# Mutations in a minibinder against a Paenibacillus response regulator

A tryptophan sits at one end of a hydrophobic surface on the target, a response regulator from Paenibacillus. Helices and strands form this surface, acidic residues border it, and the first helix of a 74-residue minibinder lies across it. All structures and outcomes described here come from modelling, and none has been checked by experiment.

Target sequence: MEAGIHREFPTMSKKINENINVALVDRDSEWCCRFAKLLETETDIHLINTSATKEEAVRASLQLDVDVVVVNATLQPSGCDGLDATKDILAKKDVPVITVASSADPEVIVEAITVGAVNFISKADM

Starting binder: MSRRKRIGSIGFRLEFIFLKAAASKNPELLELIEEKFEAKEEYLEENDDDDEEAYAEMREDMQEFEEYISEKLQ

The two are predicted to dock like this:
Amino acid sequence: MEAGIHREFPTMSKKINENINVALVDRDSEWCCRFAKLLETETDIHLINTSATKEEAVRASLQLDVDVVVVNATLQPSGCDGLDATKDILAKKDVPVITVASSADPEVIVEAITVGAVNFISKADM
Amino acid sequence: MSRRKRIGSIGFRLEFIFLKAAASKNPELLELIEEKFEAKEEYLEENDDDDEEAYAEMREDMQEFEEYISEKLQ
């Protein structure tokens, strides 16, 4: 057993882990796939979870080592319950939340910031 | 940049990733996006990530840039 006397440990992955773990909350599976693809070129950003509901998102944010949560403002066709998910996540964990949406409606942007999101991003379908 | 600073600025990084994907077939716009990204990276290195006023100014500037790119892509 040499662990106790080794001062030169090149494989201390938890100590030098530069990775940022992202959880995505979006019901659109095709867009989730595109999001994952866009991140593949980033060696230090990892998509570790996708959730389709606010209940799943809250559970994942508490059970997994999530550094950033990206939440679609509209998780259901008739509403903006992604903003509710943002509120619920932040009530339980101090983690940055970024809102994504198909449109840059100023009212949605204001509400996202009001509930505690740190950024708003328009979906890249331009 | 420190891990904390990288997490605090991840939103800007994601925005640039999305912008480049949207402009992938326009080399002139890709060059502008890359220059803007480099400028923002320099700004983030020189400023603390807990300066909320500086962050808000950076958010406004980025929003204007995204609108400019969107108009050019139409």
């Amino acid at each position: 057993m040499e662990a106790g006397i080794h001062r030169e440990f090149p494989t201390m992955s938890k100590k030098i882990n530069e990775n940022i773990n992202v959880a995505l909350v979006d019901r659109d599976s095709e867009w989730c796939c595109r999001f994952a693809k866009l991140l593949e070129t980033e060696t230090d950003i990892h998509l570790i979870n996708t959730s389709a509901t606010k209940e799943e998102a809250v559970r994942a944010s508490l059970q997994l080592d999530v550094d950033v949560v990206v939440v679609n403002a509209t998780l259901q066709p008739s509403g903006c319950d992604g903003l509710d998910a943002t509120k619920d996540i932040l009530a339980k964990k101090d983690v940055p939340v970024i809102t994504v949406a198909s449109s840059a409606d100023p009212e949605v942007i204001v509400e996202a910031i009001t509930v505690g999101a740190v950024n708003f991003i328009s979906k890249a379908d331009m | 940049m420190s891990r904390r600073k990288r997490i605090g600025s991840i939103g800007f990084r994601l925005e640039f990733i999305f912008l480049k994907a949207a402009a992938s077939k326009n080399p002139e716009l890709l060059e502008l996006i890359e220059e803007k990204f480099e400028a923002k990276e320099e700004y983030l290195e020189e400023n603390d990530d807990d300066d909320e006023e500086a962050y808000a100014e950076m958010r406004e500037d980025m929003q204007e840039f995204e609108e400019y790119i969107s108009e050019k892509l139409q």

All mutations are in the binder. Each variant is built on and compared with the best design so far, called the parent.

(1) Gly11Asn + Ala21Glu. In the first helix, Gly11 grazes target Ile98, Asn119 and Ile121, and Ala21 rests on target Leu38. Predicted affinity decreases, so the starting design remains the parent. Asn11 hydrogen-bonds to target Asn119, while Glu21 meets target Trp31 and Leu38 and forms a salt bridge with Arg34. However, binder Arg3 and Ile7 lose contacts, and placing a carboxylate against hydrophobic residues may cost more than the salt bridge returns.

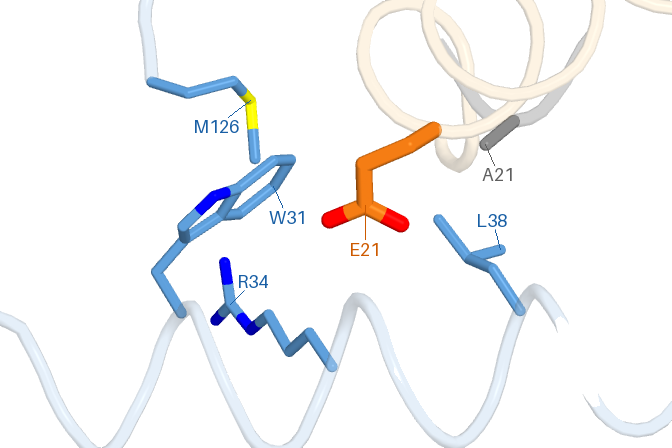
Ala21Glu near target Trp31, Arg34, Leu38 and Met126, with the old side chain gray, the new one orange and target residues blue. Dashes in these pictures mark polar contacts in a single prediction; the text goes by what most predictions agree on, which may be fewer bonds.

(2) Arg13Asn + Ile17Leu. Arg13 forms salt bridges with target Glu42 and Asp44 and lies against Ile45; Ile17, a turn further along, contacts target Leu38 and Glu42. The variant underperforms badly in silico and is discarded. No reliable binding mode emerges. A short, neutral asparagine cannot replace the salt bridges, which is a plausible cause, although Leu17 may contribute.

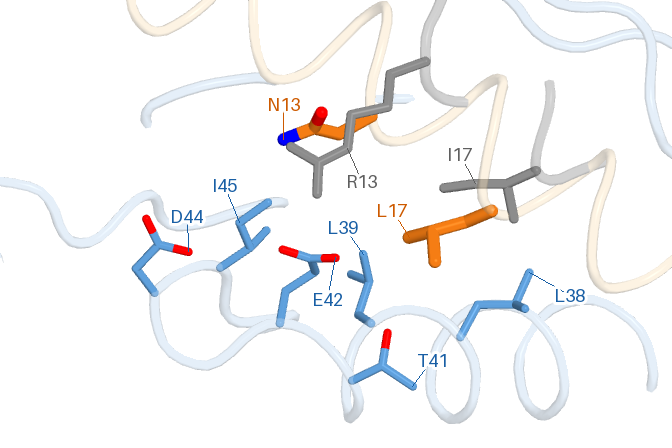
Arg13Asn and Ile17Leu with target Leu38, Glu42, Asp44 and Ile45.

(3) Gly11Asn + Leu14Ile. Gly11 lies close to target Asn119, and Leu14 leans on target Ile121. The result is a predicted gain, and this variant becomes the parent. Asn11 again hydrogen-bonds to target Asn119, and Ile14 contacts the strand residue Ile98. The binder shifts, so that Arg3 now pairs with target Asp94 and Arg6 with target Asp67. The branched isoleucine may seat the helix better on the strands, but neither mutation is tested alone.

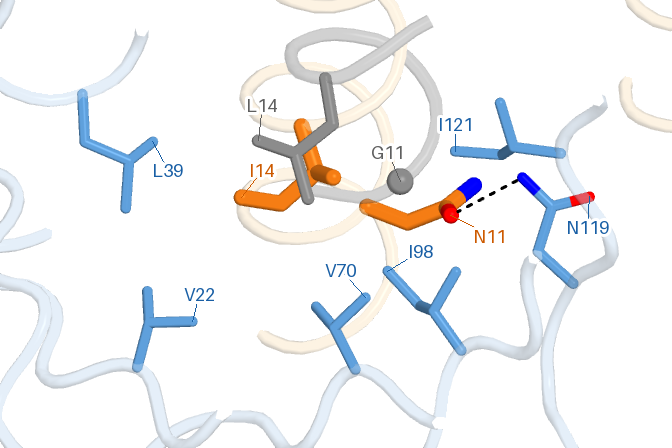
Gly11Asn and Leu14Ile with target Val70, Ile98, Asn119 and Ile121.

(4) Glu66Asp + Leu73Lys. Both lie in the third helix, where Glu66 has no persistent target contact and Leu73 only brushes target Asp125. Predicted affinity decreases sharply, and the parent is kept. Asp66 and Lys73 make only glancing contact with target Ser122 and Asp125, respectively. The binder shifts and its Ala21 loses target Met126, but the contacts do not explain so large an effect.

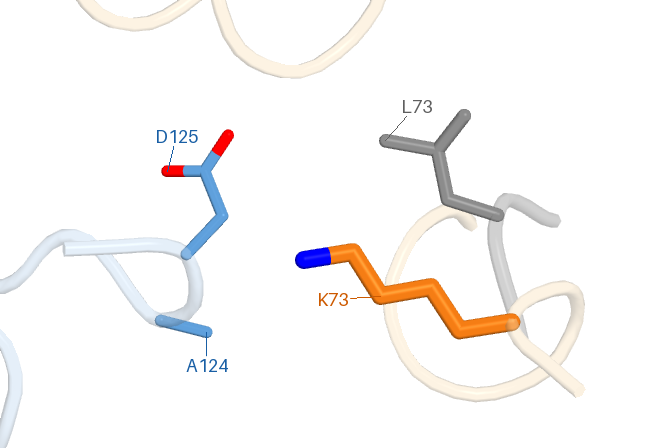
Leu73Lys near target Ala124 and Asp125, with the old binder superimposed on the new pose.

(5) Met1Ile + Glu41Met. Neither the N-terminal Met1 nor Glu41, in the second helix, engages the target consistently. A large predicted loss follows, and the mutations are dropped. The binder has no dependable placement, an outcome that the parent's contacts leave unexplained.

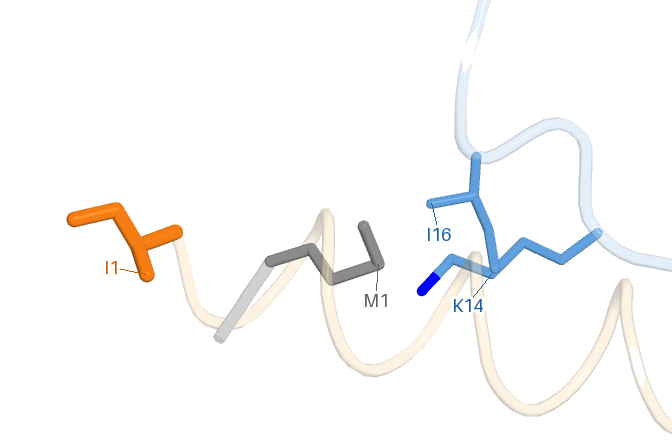
Met1Ile near target Lys14 and Ile16, with the variant superimposed on the parent's pose.

(6) Met1Lys + Phe18Ile. Met1 is free of the target, whereas Phe18 nestles among target Trp31, Phe35, Val100, Ile121 and Met126. This variant strongly underperforms in silico and is set aside. Lys1 remains free. Ile18 keeps most of the old neighbors and adds target Val70 but loses Met126, and as the binder shifts, Asn11 parts from target Asn119. The smaller side chain probably fills this aromatic pocket less well, although Met1Lys cannot be excluded as a cause.

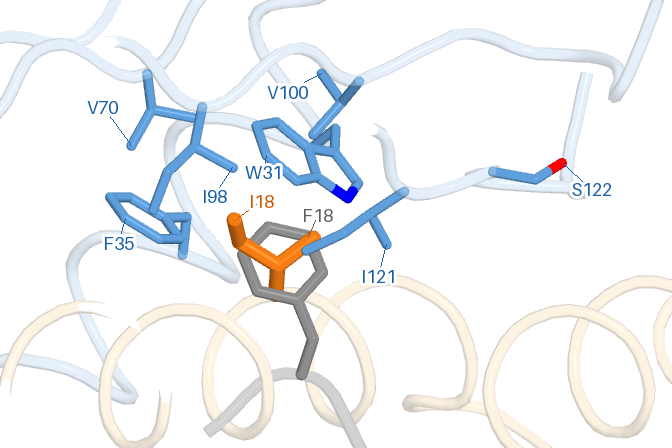
Phe18Ile among target Trp31, Phe35, Val70, Val100 and Ile121.

(7) Glu15Lys + Ile17Ala. Glu15 hydrogen-bonds to target Asn119 and touches Ile121, while Ile17 covers target Leu38 and Glu42. Predicted affinity decreases steeply, leaving the parent in place. The binder adopts a different orientation, with Lys15 at target Asp44 and Ile45, and Ala17 at target Ile98. Reversing a charge while removing hydrophobic bulk likely undermines the original arrangement.

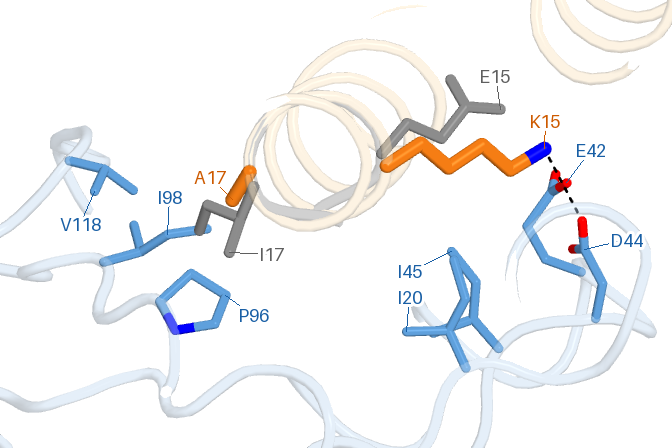
Glu15Lys and Ile17Ala with target Asp44, Ile45 and Ile98, the old binder superimposed on the new pose.

(8) Arg13Lys + Glu38Gln. Arg13 bridges target Glu42 and Asp44; Glu38, in the second helix, makes no lasting target contact. Predicted affinity is essentially unchanged, and the parent is retained. Lys13 preserves the salt bridges and lies along target Ile20 and Ile45, while Gln38 stays off the interface. A long, positively charged side chain appears sufficient at position 13.

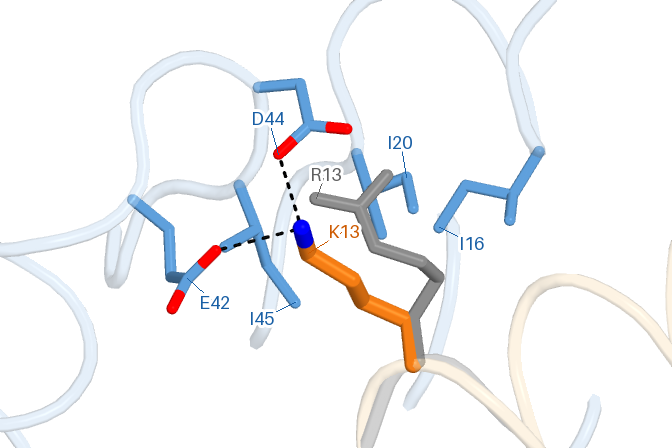
Arg13Lys with target Ile20, Glu42, Asp44 and Ile45.

(9) Arg13Gly + Arg59Asn. Arg13 faces the same acidic pair, and Arg59, in the third helix, only skims target Asn119. The predicted loss is large, so neither mutation is kept. The model finds no convincing complex. Glycine removes the charge and tends to destabilize helices, making position 13 the likelier source.

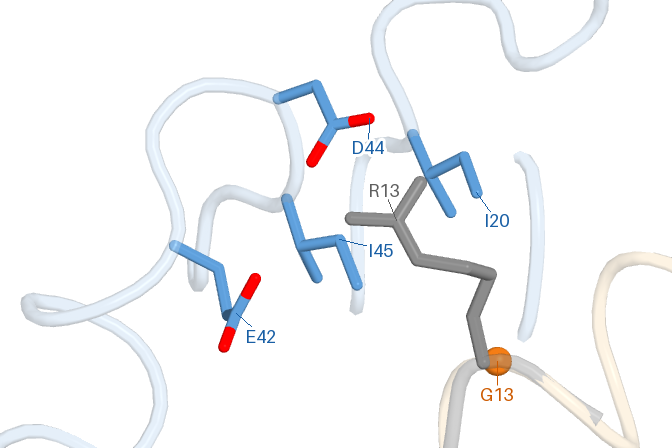
Arg13Gly with target Ile20, Glu42, Asp44 and Ile45.

(10) Arg13Met + Glu41Asp. Arg13 combines its salt bridges with packing against target Ile45, and binder Glu41 lies off the interface. In silico, the variant underperforms by a wide margin and is rejected. Again no reliable binding mode appears. Methionine is long but neutral, so the contrast with lysine suggests that charge matters. The inference is tentative, because variant 5 also alters Glu41 and fares similarly.

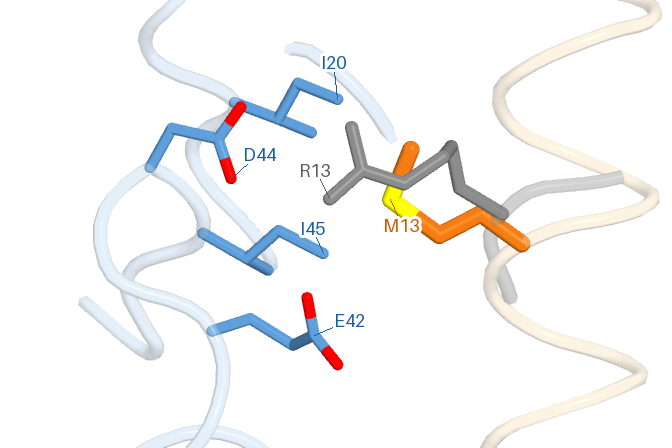
Arg13Met with target Ile20, Glu42, Asp44 and Ile45.

(11) Asn11Tyr + Phe18Leu. Asn11 hydrogen-bonds to target Asn119, and Phe18 occupies the pocket beside target Trp31. Predicted affinity decreases markedly, and the parent stands. In a shifted pose, Tyr11 still hydrogen-bonds to target Asn119 and spreads over Pro96, Ile98 and Val118. Leu18 contacts only target Phe35 and Ile121. Together with variant 6, this suggests that the pocket prefers an aromatic ring, though the bulk of Tyr11 may also displace the helix.

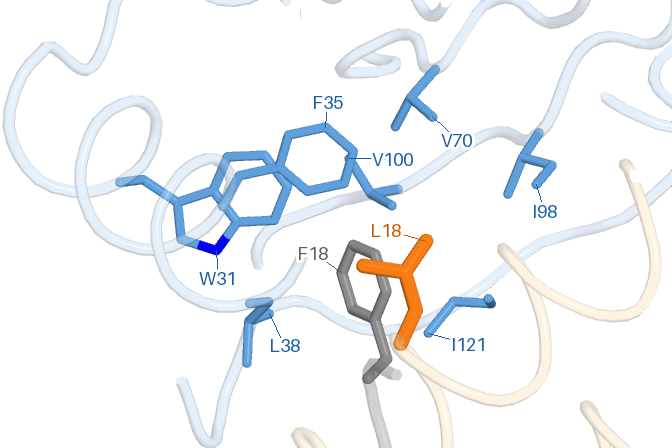
Phe18Leu among target Trp31, Phe35, Val100 and Ile121.

(12) Asn11Leu + Ala22Trp. Asn11 is paired with target Asn119, while Ala22 lies just within reach of target Asp125. The combination gives a large predicted loss and is not carried forward. Leu11 gives up the hydrogen bond and contacts target Ile98 and Val118. Trp22 lies against target Ser122 and Asp125, hydrogen-bonding to the Ser122 backbone. The binder shifts, possibly to accommodate the added bulk, and the new contacts apparently do not compensate.

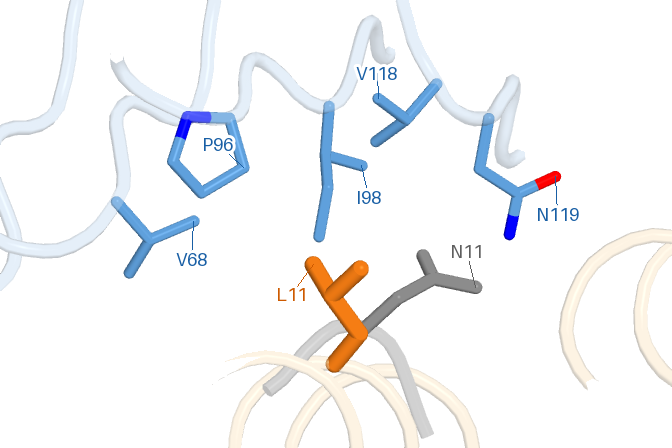
Asn11Leu with target Ile98, Val118 and Asn119.

(13) Ala21Leu + Ala22Ser. Ala21 contacts target Leu38 and Met126, and Ala22 grazes target Asp125. The variant outperforms the parent in silico and replaces it. Leu21 keeps those contacts, adds target Phe35 and makes a backbone hydrogen bond with Arg34, whereas Ser22 only brushes target Met126. Binder Ile14 and Phe18 now reach target Val70, and Ile17 trades target Leu38 for Ile45. Leucine plausibly extends the hydrophobic core more comfortably than the glutamate of variant 1, but its effect is not separated from that of Ser22.

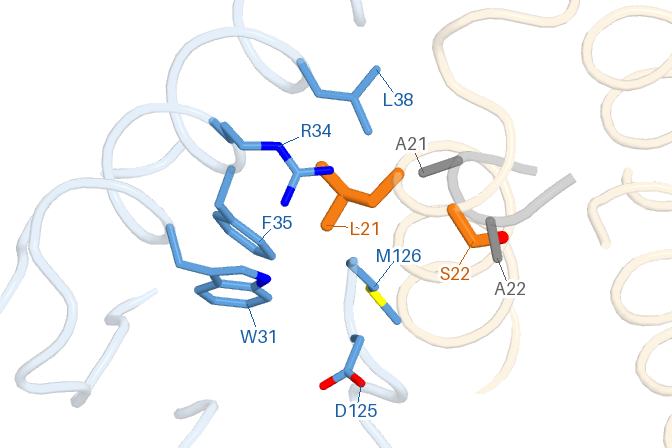
Ala21Leu and Ala22Ser with target Arg34, Phe35, Leu38, Asp125 and Met126.

(14) Ser9Arg + Phe12Leu. Both positions lie in the first helix without sustained target contact. Predicted affinity increases, making this the new parent. Arg9 makes only marginal contact with target Glu18, and Leu12 stays off the interface. The contacts do not account for the gain; greater helix stability or attraction to the acidic border are possibilities.

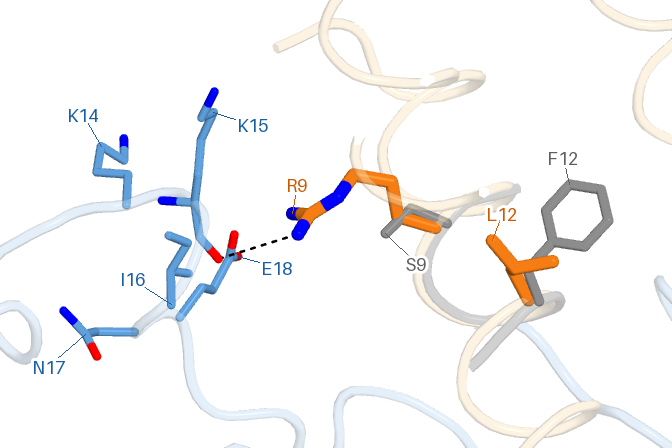
Ser9Arg and Phe12Leu near target Lys15, Asn17 and Glu18.

(15) Arg3Lys + Glu15Gly. Arg3 forms a salt bridge with target Asp94, and Glu15 hydrogen-bonds to target Asn119. The outcome is a predicted loss, and the parent is retained. Lys3 keeps the salt bridge, but Gly15 loses the hydrogen bond and binder Ile7 loses target Val118. Glu15Gly is the likelier cause, as it removes a polar contact and may loosen the helix.

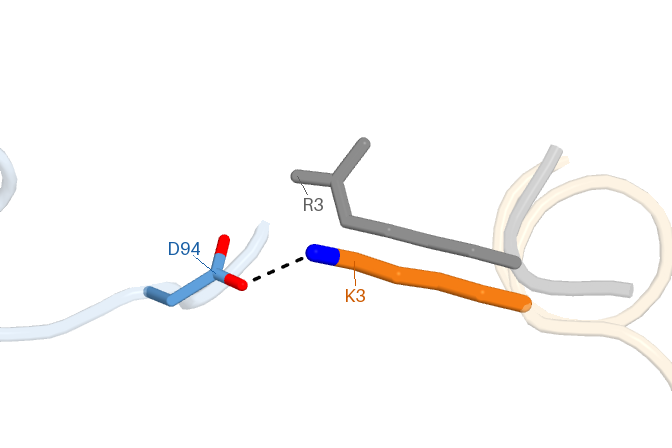
Arg3Lys with target Asp94.

(16) Gln63Phe + Glu66Lys. Neither of these third-helix residues contacts the target consistently. The variant performs on a par with the parent in silico and is not adopted. Phe63 and Lys66 also stay off the interface, which probably explains the tolerance.

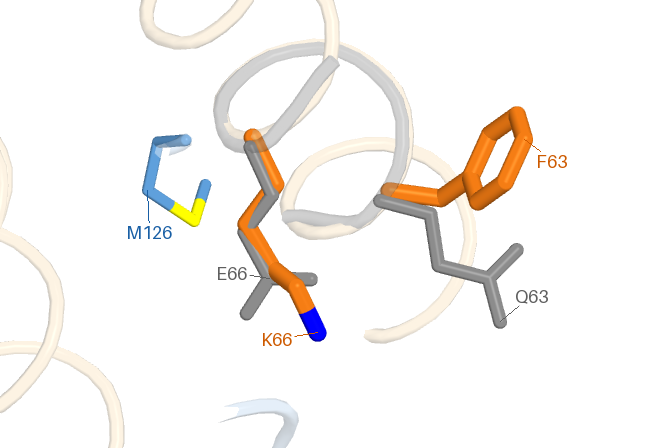
Gln63Phe and Glu66Lys near target Met126.

The best design is variant 14, which carries Ser9Arg + Gly11Asn + Phe12Leu + Leu14Ile + Ala21Leu + Ala22Ser. It far outperforms the starting design in silico, and its interface is modelled with confidence.

Final binder: MSRRKRIGRINLRIEFIFLKLSASKNPELLELIEEKFEAKEEYLEENDDDDEEAYAEMREDMQEFEEYISEKLQ

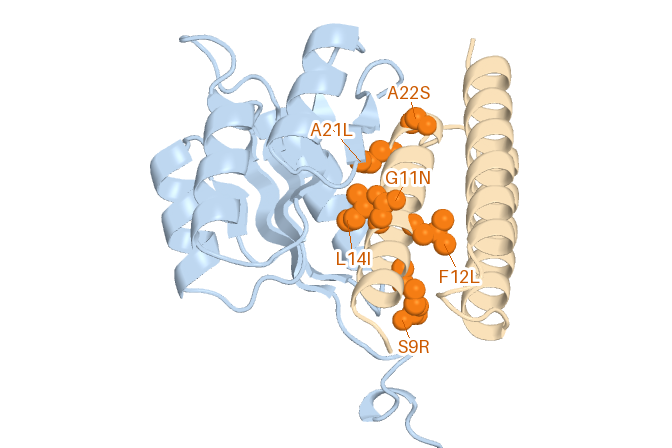
The final complex, with the target pale blue, the binder pale orange and side chains that differ from the start shown as orange spheres.

The predictions favor a helix with a continuous hydrophobic face. Binder Ile7, Ile10 and Ile14 cover the target's strands and adjoining loops, Ile17 meets target Phe35, Leu39 and Ile45, and Leu21 lies against target Phe35, Leu38 and Met126. Position 18 is best served by phenylalanine, in the pocket beside target Trp31.

Around this face, the predictions favor arginine or lysine at binder position 13 for target Glu42 and Asp44, and basic residues at positions 3 and 6 for target Asp94 and Asp67. Binder Asn11 and Glu15 supply hydrogen bonds to target Asn119. Because mutations come in pairs, individual effects remain inferences. With that caveat, the predictions argue against a neutral residue at 13, smaller side chains at 17 or 18, bulky ones at 11 or 22, glycine or lysine at 15, and an acidic residue at 21.